Interviewer: The target is a phospholipase from Bacteroidota, possibly a single domain of it: MVTKRGKYSTGRITTKPGKPTGRAGVATGVQPLGLDSQKDGFIYVPPGYDSSKPAALAVMLHGAGAPATQGLSLLQPYADAHNIILIAPAARAYSWDIIASDAFGPDAIYLDQALALAFDTYAIDHQQLAIGGFSDGASYALCLGLTNGDLFTHVIAFSPGFAYTLQTRGKPAVFISHGVDDPVLPIAPCSRRIASQLRRQGVALKYTEFAGGHEIPAAISASAVAWFAPAQH

The starting minibinder is: MKLVKSVVVESRGKRFRISIYDNPLNPKFHTASVENLNIPEDSDDGLGYKAYIVLVDEDEESVIRRLLRLMHP

Structure prediction before any mutation:
Amino acid sequence: MVTKRGKYSTGRITTKPGKPTGRAGVATGVQPLGLDSQKDGFIYVPPGYDSSKPAALAVMLHGAGAPATQGLSLLQPYADAHNIILIAPAARAYSWDIIASDAFGPDAIYLDQALALAFDTYAIDHQQLAIGGFSDGASYALCLGLTNGDLFTHVIAFSPGFAYTLQTRGKPAVFISHGVDDPVLPIAPCSRRIASQLRRQGVALKYTEFAGGHEIPAAISASAVAWFAPAQH
Amino acid sequence: MKLVKSVVVESRGKRFRISIYDNPLNPKFHTASVENLNIPEDSDDGLGYKAYIVLVDEDEESVIRRLLRLMHP
Repeated sequence: MVTKRGKYSTGRITTKPGKPTGRAGVATGVQPLGLDSQKDGFIYVPPGYDSSKPAALAVMLHGAGAPATQGLSLLQPYADAHNIILIAPAARAYSWDIIASDAFGPDAIYLDQALALAFDTYAIDHQQLAIGGFSDGASYALCLGLTNGDLFTHVIAFSPGFAYTLQTRGKPAVFISHGVDDPVLPIAPCSRRIASQLRRQGVALKYTEFAGGHEIPAAISASAVAWFAPAQH
Repeated sequence: MKLVKSVVVESRGKRFRISIYDNPLNPKFHTASVENLNIPEDSDDGLGYKAYIVLVDEDEESVIRRLLRLMHP
């Protein structure tokens, strides 16, 4: 019997960046999070990570029916040059929890645990902490990112379908991109409407349209990374 | 996108239009929308007006249930 206990308490994340315990991981590259034996996500640590140079961190959310590795792939080509640690959670169901109640849900709980692990293990620059995603993952990232803007400094939404929050917290900056010819999530009722509403709310927004469909061109993901975590050279 | 089905559902005294669309690029993918019919389409309360989500091999009853949860506090 499935209960209704998959509730969200406004979708609030409880963990915060802090001093790691001094046990910097020696392993780099892609690693399982170790948080679930059947539907685990991944963390990516750049080979050049050094605890004396705090890394940016981005949580990247996959689309409906996709594996956690899709979330990882969204920014992985740029992570090394920009010193970005990536967390790619796996949704507890085939897609993400809905932030429509005042109850905390399984996806937000999993994400909170993943972040707690990363904050305990790695030195994270708390001024460069993003949540993002593609498609349904972008929608969820907007919902959680705006709800937790006192934690996330940036939200990266590639081709979102909606955004929902009862109350924006902090002042997270938002990146949205969308293909003009998207046949899956039409740009007009999706990103154009979301962008208009966010601007009216005074949200700092970088909004980019491109000629294309339901996709993320390389120039778009590169632009998002340059915006979020400018290279340190 | 091609409209496959559209239904109006009442939940807790509010009316919602749920629409399901085929994906012309991948027949296993569908798109669904839910529209709150109690809010004017051009309302400044636009974040709560309409939502689009992507479906993969999901039956219609589950889609309706999930979309209503998205629109209900």

Designer: All structures and outcomes here come from computed predictions, not binding measurements.

Interviewer: What happens with binder mutations L25I, A51Q and V54A?

Designer: This mutant is predicted to bind far more weakly than the starting design, which remains our reference. L25 only grazes target P183, but on the binder's fourth strand A51 rests against target F162, while V54 contacts A64 and L185 and hydrogen-bonds through its backbone to D136. The mutant has no reliable pose, so any blame on those strand changes is inference.

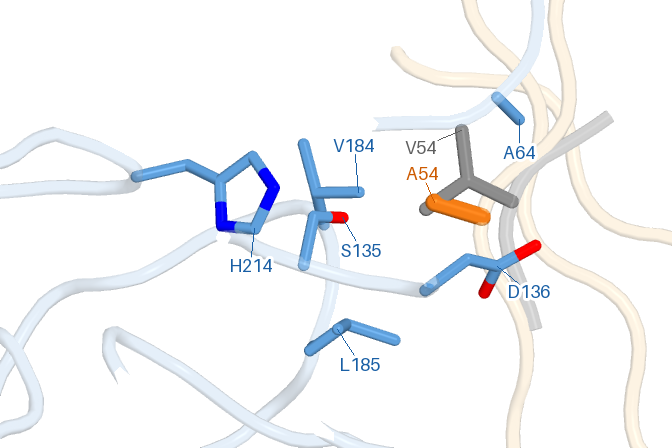
V54A beside target A64, D136 and L185, with the old side chain gray, the new one orange and target residues blue. Here and below, any dashes link polar atoms that lie close in one sampled model; some don't hold up in repeat predictions, and the text doesn't count them.

Interviewer: And E10T, on the first strand?

Designer: It is predicted to bind more tightly and becomes the reference. Neither side chain keeps contact with the target. Elsewhere, binder P73 now settles against target Y164 and L166, but the contacts don't reveal why.

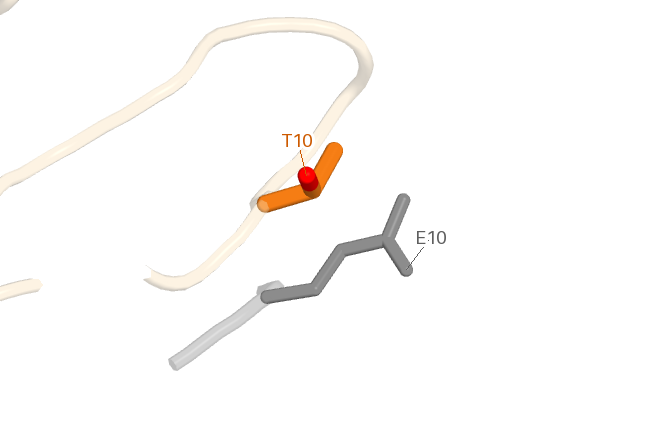
E10T, with no target residue near enough to draw.

Interviewer: What about L25R, Y49F and P73F?

Designer: Predicted binding weakens. In the binder's loops, R25 gives up leucine's contact with target V184, and F73 loses proline's contacts with Y164 and L166. F49 lies against target R193 just as tyrosine does. The lost nonpolar packing is a plausible cause, though the mutations aren't separated.

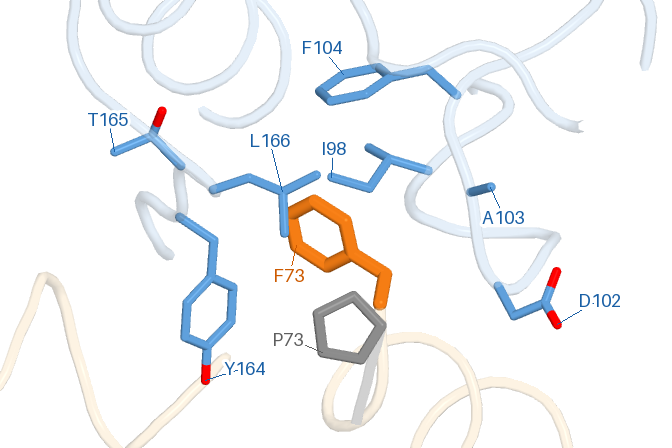
P73F near target F104, Y164 and L166.

Interviewer: How does E58V fare?

Designer: Predicted binding is about the same, so the reference stays. The loop glutamate touches target Y94 and hydrogen-bonds to it, whereas valine makes no lasting contact. That bond seems dispensable, perhaps because water competes well for an exposed carboxylate.

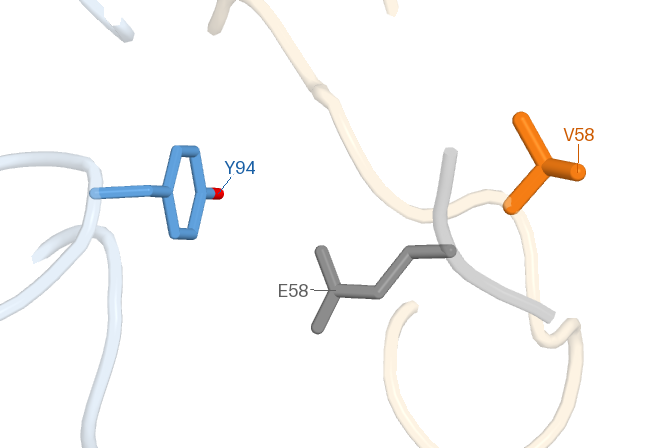
E58V beside target Y94.

Interviewer: And the loop mutation E41Q?

Designer: The mutant is predicted to bind more weakly. E41's backbone hydrogen bond to target R193 disappears, as does binder M1's contact with target P183. Glutamine has the same backbone, so removing the charge may act indirectly, by changing how the loop sits.

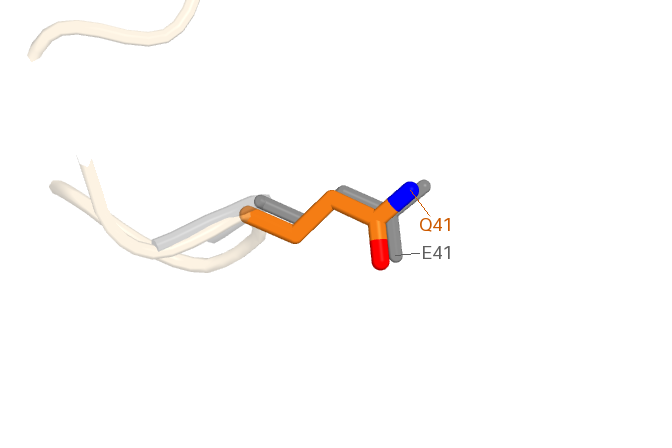
E41Q, with the old binder laid onto the new pose and no target residue close enough to show.

Interviewer: What do L47M and R69F do?

Designer: They leave predicted binding roughly unchanged and aren't kept. Loop residue 47 trades target A163 and Q197 for Y164. On the binder's helix, F69 keeps arginine's contact with target D102 and adds I98 and F104. Meanwhile binder G46 loses its backbone bond to R193, and P73 leaves L166. Gains and losses may cancel.

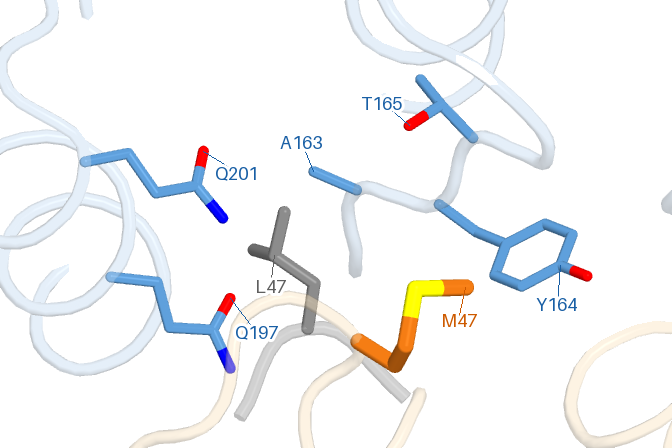
L47M among target A163, Y164 and Q197.

Interviewer: What of V4I, Y52I and L55P?

Designer: This mutant is predicted to bind far more tightly, and all three mutations enter the reference. The pose shifts. Y52 lies against target G161, P186, P189 and C190, pairing backbones with G161, whereas I52 sits against hydrophobic I99 and F162. P55, on the same strand, packs against target Y94, which leucine only brushes. Residue 4 makes no lasting contact either way.

Binder F29 also gains Y94, Y49 gains P189, and K50 takes over F162 from A51, while the contacts of G46 with R193 and L47 with Q197 go. The strand seems to find a better seat, but no single mutation can take the credit.

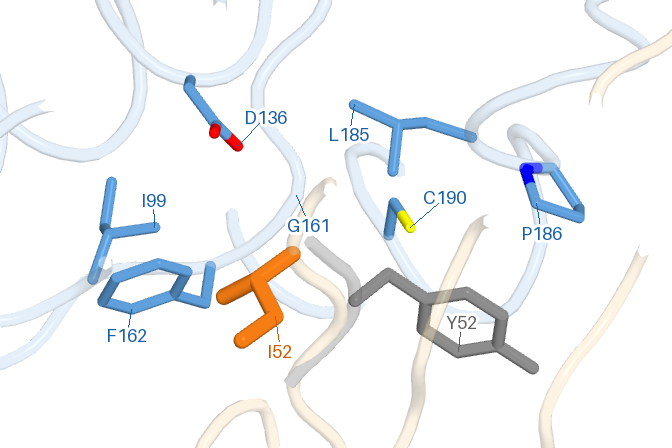
Y52I among target I99, G161, F162 and P186.

Interviewer: And R66T, on the helix?

Designer: There is little change in predicted binding, and R66 stays. Arginine hydrogen-bonds to target Y94 and the I99 backbone and touches A100 and S101, while threonine only contacts I99. Binder F29 and I53 also lose interactions with Y94, but Y49 gains C190 and L70 gains Y164. That packing may compensate for the lost polar network.

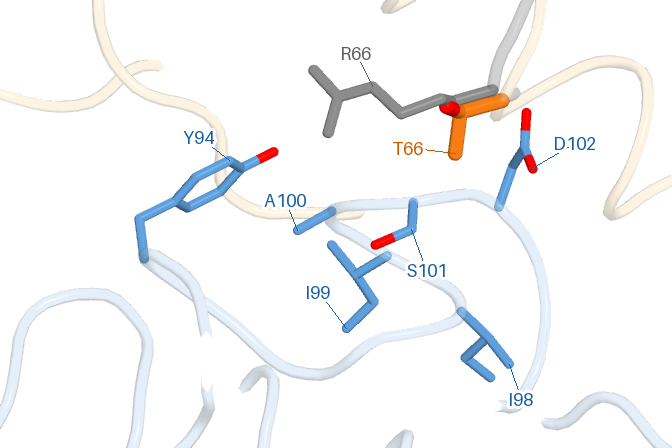
R66T beside target Y94, I99, A100 and S101.

Interviewer: How about F29N, Y49M and L70M?

Designer: Together they weaken predicted binding. On the third strand, F29 covers target A64, G65 and Y94; the smaller, polar asparagine keeps only Y94, despite adding a hydrogen bond. M49 retains target P189 but loses R193, and helix residue 70 touches F162 either way. Binder I53 and R66 lose their bonds to Y94, and R66 leaves S101. The aromatic rings may supply coverage that their replacements cannot.

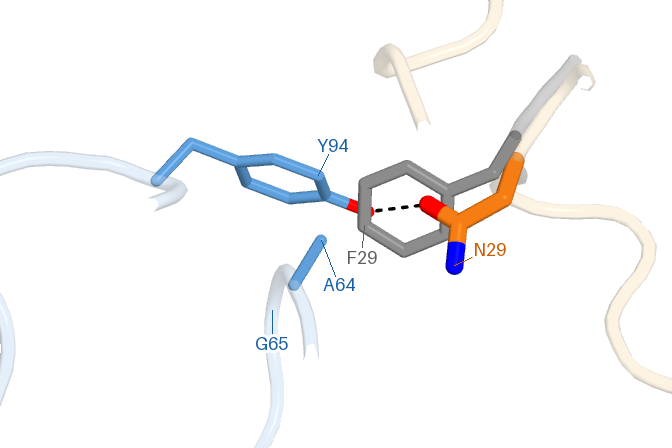
F29N next to target A64, G65 and Y94.

Interviewer: What happens with L25Q, A51P and R69V?

Designer: Weaker binding is predicted. A51 pairs its backbone with target G161. Proline, which has no amide hydrogen to donate, loses that bond, though it touches G161, F162 and L185. V69 still contacts target D102 but lacks arginine's salt bridge and hydrogen bond. Q25 trades P183 for a bond to the H214 backbone, and binder I52 leaves F162. Broken backbone pairing is a reasonable suspect, but it isn't isolated.

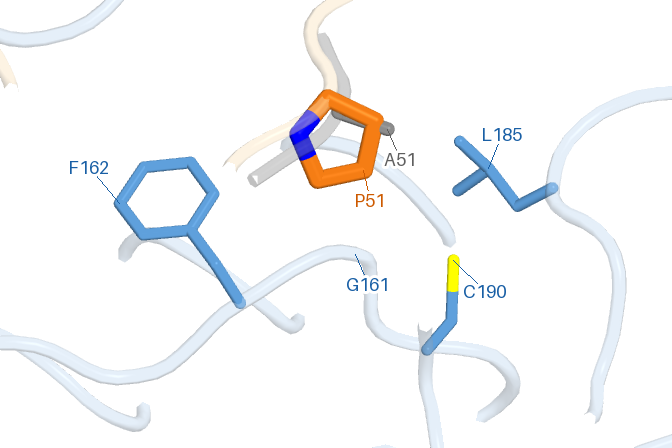
A51P beside target G161, F162 and L185.

Interviewer: And N23D, Y49R and R69Y?

Designer: The mutant is predicted to bind more weakly. Loop residue 23 touches target V184 before and after. R49 keeps tyrosine's contacts but brings a positive charge close to target R193. Y69 packs against target I98, D102 and Y164 while giving up the salt bridge to D102. Both charge changes could hurt, although D23 might contribute too.

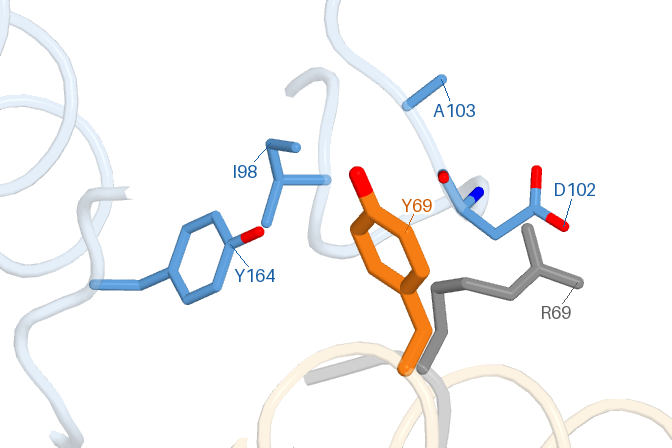
R69Y near target I98, D102 and Y164.

Interviewer: What does K50R do?

Designer: Predicted binding is essentially level, so lysine stays. Both long side chains lie against target F162. Arginine also reaches Y164 and hydrogen-bonds to the A163 backbone, while binder L25 loses P183. Either basic residue seems to suit this strand position.

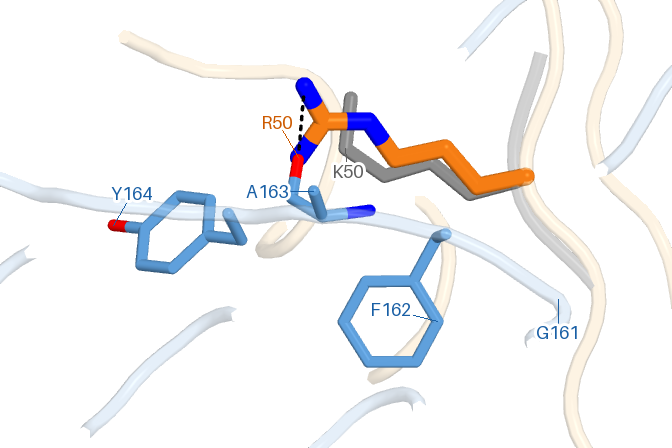
K50R beside target F162, A163 and Y164.

Interviewer: What about Y49M, I52F and P55L?

Designer: These are predicted to make binding far weaker. The pose shifts toward the starting arrangement: F52 leaves target I99 and F162 for the old tyrosine site at G161, P186, P189 and C190. L55 only skims Y94, and M49 only skims R193. Binder G46, L47 and K50 regain their early contacts with R193 or Q197, but F29 loses G65 and Y94, and K50 loses F162. The return to the earlier seating probably explains the drop.

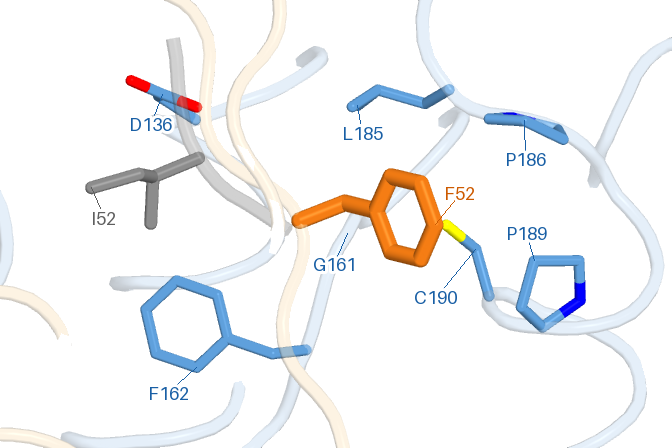
I52F among target G161, F162, P186 and C190.

Interviewer: And the loop mutations G46L and E58D?

Designer: The pair is predicted to bind more tightly, and both join the reference. Glycine hardly reaches target R193 and Q197, whereas leucine lies against I194 and Q197 on that target helix. Residue 58 only grazes Y94 in either form. Binder K50 gains a bond to the A163 backbone and L70 reaches Y164, while L25 loses P183. Leucine's added nonpolar surface is the likelier cause, though it isn't tested alone.

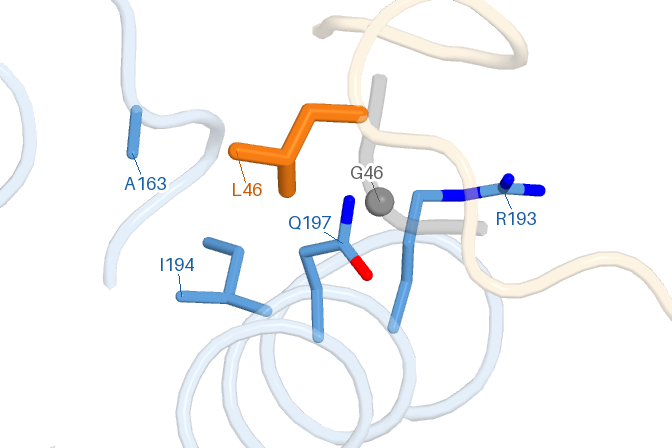
G46L near target R193, I194 and Q197.

Interviewer: How do N23Y, Y49M and I53W fare?

Designer: Predicted binding is far weaker. In the reference, N23 touches target V184, and Y49 covers P189, C190 and R193. I53 nestles among A64, D136 and L185, with its backbone bonded to Y94 and D136. Tryptophan may be too bulky there, but the mutant yields no dependable pose in which to check that.

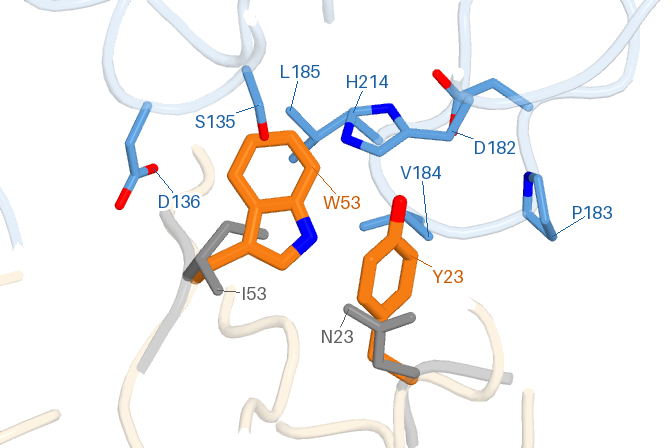
I53W and N23Y near target D136, V184 and L185, with the mutant laid onto the earlier design's pose.

Interviewer: What of D44N and I52F?

Designer: Predicted binding holds about steady, and the reference stands. Loop residue D44 hydrogen-bonds to target S196, touches Q197 and forms a salt bridge with R200. Neutral asparagine instead touches R193 and S196 and reaches R200 through a backbone bond. Binder S43 loses its bond to R193, and P73 leaves Y164.

With P55 present, F52 keeps isoleucine's contacts with I99 and F162. So phenylalanine needn't shift the pose, which hints that proline helps hold the strand in place, although the backgrounds differ in other ways.

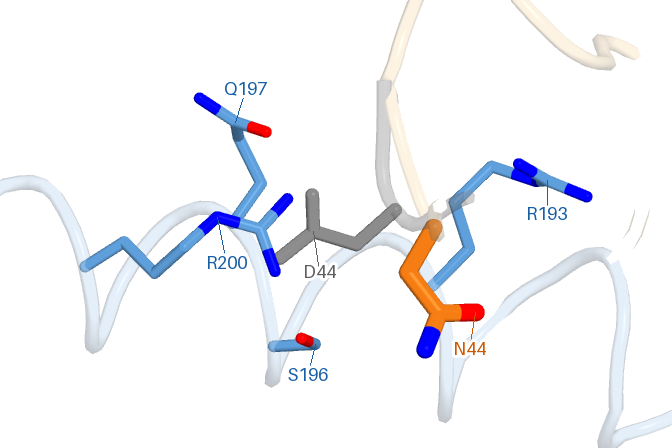
D44N beside target R193, S196, Q197 and R200.

Interviewer: And S43E, D44S and K50W?

Designer: This combination is predicted to bind more weakly. E43 loses serine's backbone bond to target R193 and scarcely reaches R200. S44 bonds to R193 but abandons S196, Q197 and R200. W50 keeps F162 yet loses the bond to A163. New contacts from binder L25 to P183 and from R66 to A100 and D102 apparently don't compensate.

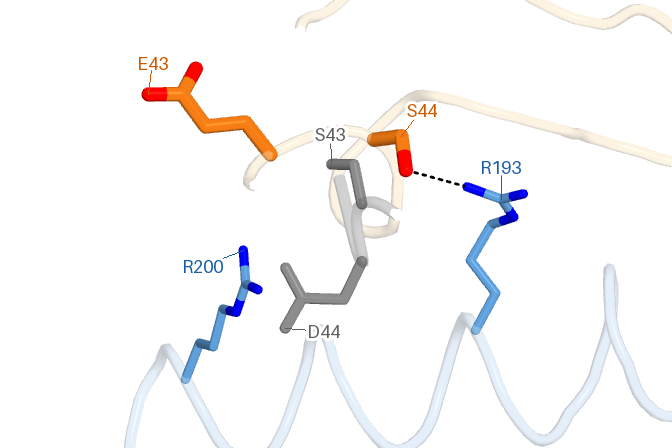
D44S and S43E near target R193 and R200, with the old binder laid onto the new pose.

Interviewer: What about K50I, D58N and R66P?

Designer: The prediction is for weaker binding. I50 keeps target F162, but its side chain cannot hydrogen-bond to A163. N58, like aspartate, only brushes Y94. P66 loses arginine's bonds to Y94 and I99, leaving faint contact with I99 and D102. Binder F29 and I53 lose Y94 and P73 loses Y164, while L46 gains A163. Since threonine is tolerated at 66, helix distortion by proline or the change at 50 seems likelier than simple loss of arginine.

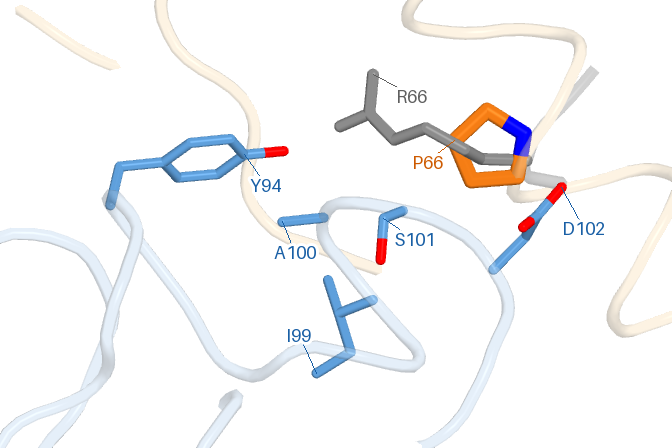
R66P near target Y94, I99 and D102.

Interviewer: Which design comes out best overall?

Designer: The one carrying V4I, E10T, G46L, Y52I, L55P and E58D. It has a confidently modelled interface and is predicted to bind far more tightly than the start.

Its sequence is: MKLIKSVVVTSRGKRFRISIYDNPLNPKFHTASVENLNIPEDSDDLLGYKAIIVPVDDDEESVIRRLLRLMHP

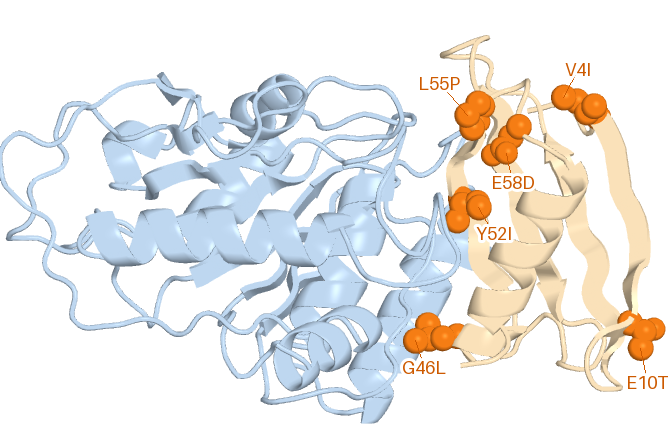
The whole final complex, with the target pale blue, the binder pale orange and side chains that differ from the start as orange spheres.

Interviewer: What does this target want from a binder?

Designer: The predictions favor a well-seated fourth strand, with the binder's backbone bonded to target G161 from A51, and to Y94 and D136 from I53. They favor a hydrophobic residue at 52, isoleucine or phenylalanine, against target I99 and F162, with isoleucine at 53 against A64 and L185 and proline at 55 against Y94.

Around that strand, they favor aromatic rings at binder 29, over target A64, G65 and Y94, and at 49, over P189 and R193. Lysine or arginine suits 50, beside F162 and A163, and leucine suits 46, against I194 and Q197. Binder L25, L70 and P73 add nonpolar contact with target V184, F162 and Y164 respectively. Individual polar side-chain bonds seem more negotiable, since mutants that lose them at 44, 58 or 66 can hold level.

The predictions argue against proline at 51 or 66, tryptophan at 53, methionine or a positive charge at 49, and glutamine at 41. Apart from the last, those warnings come from combined mutations and remain inferences.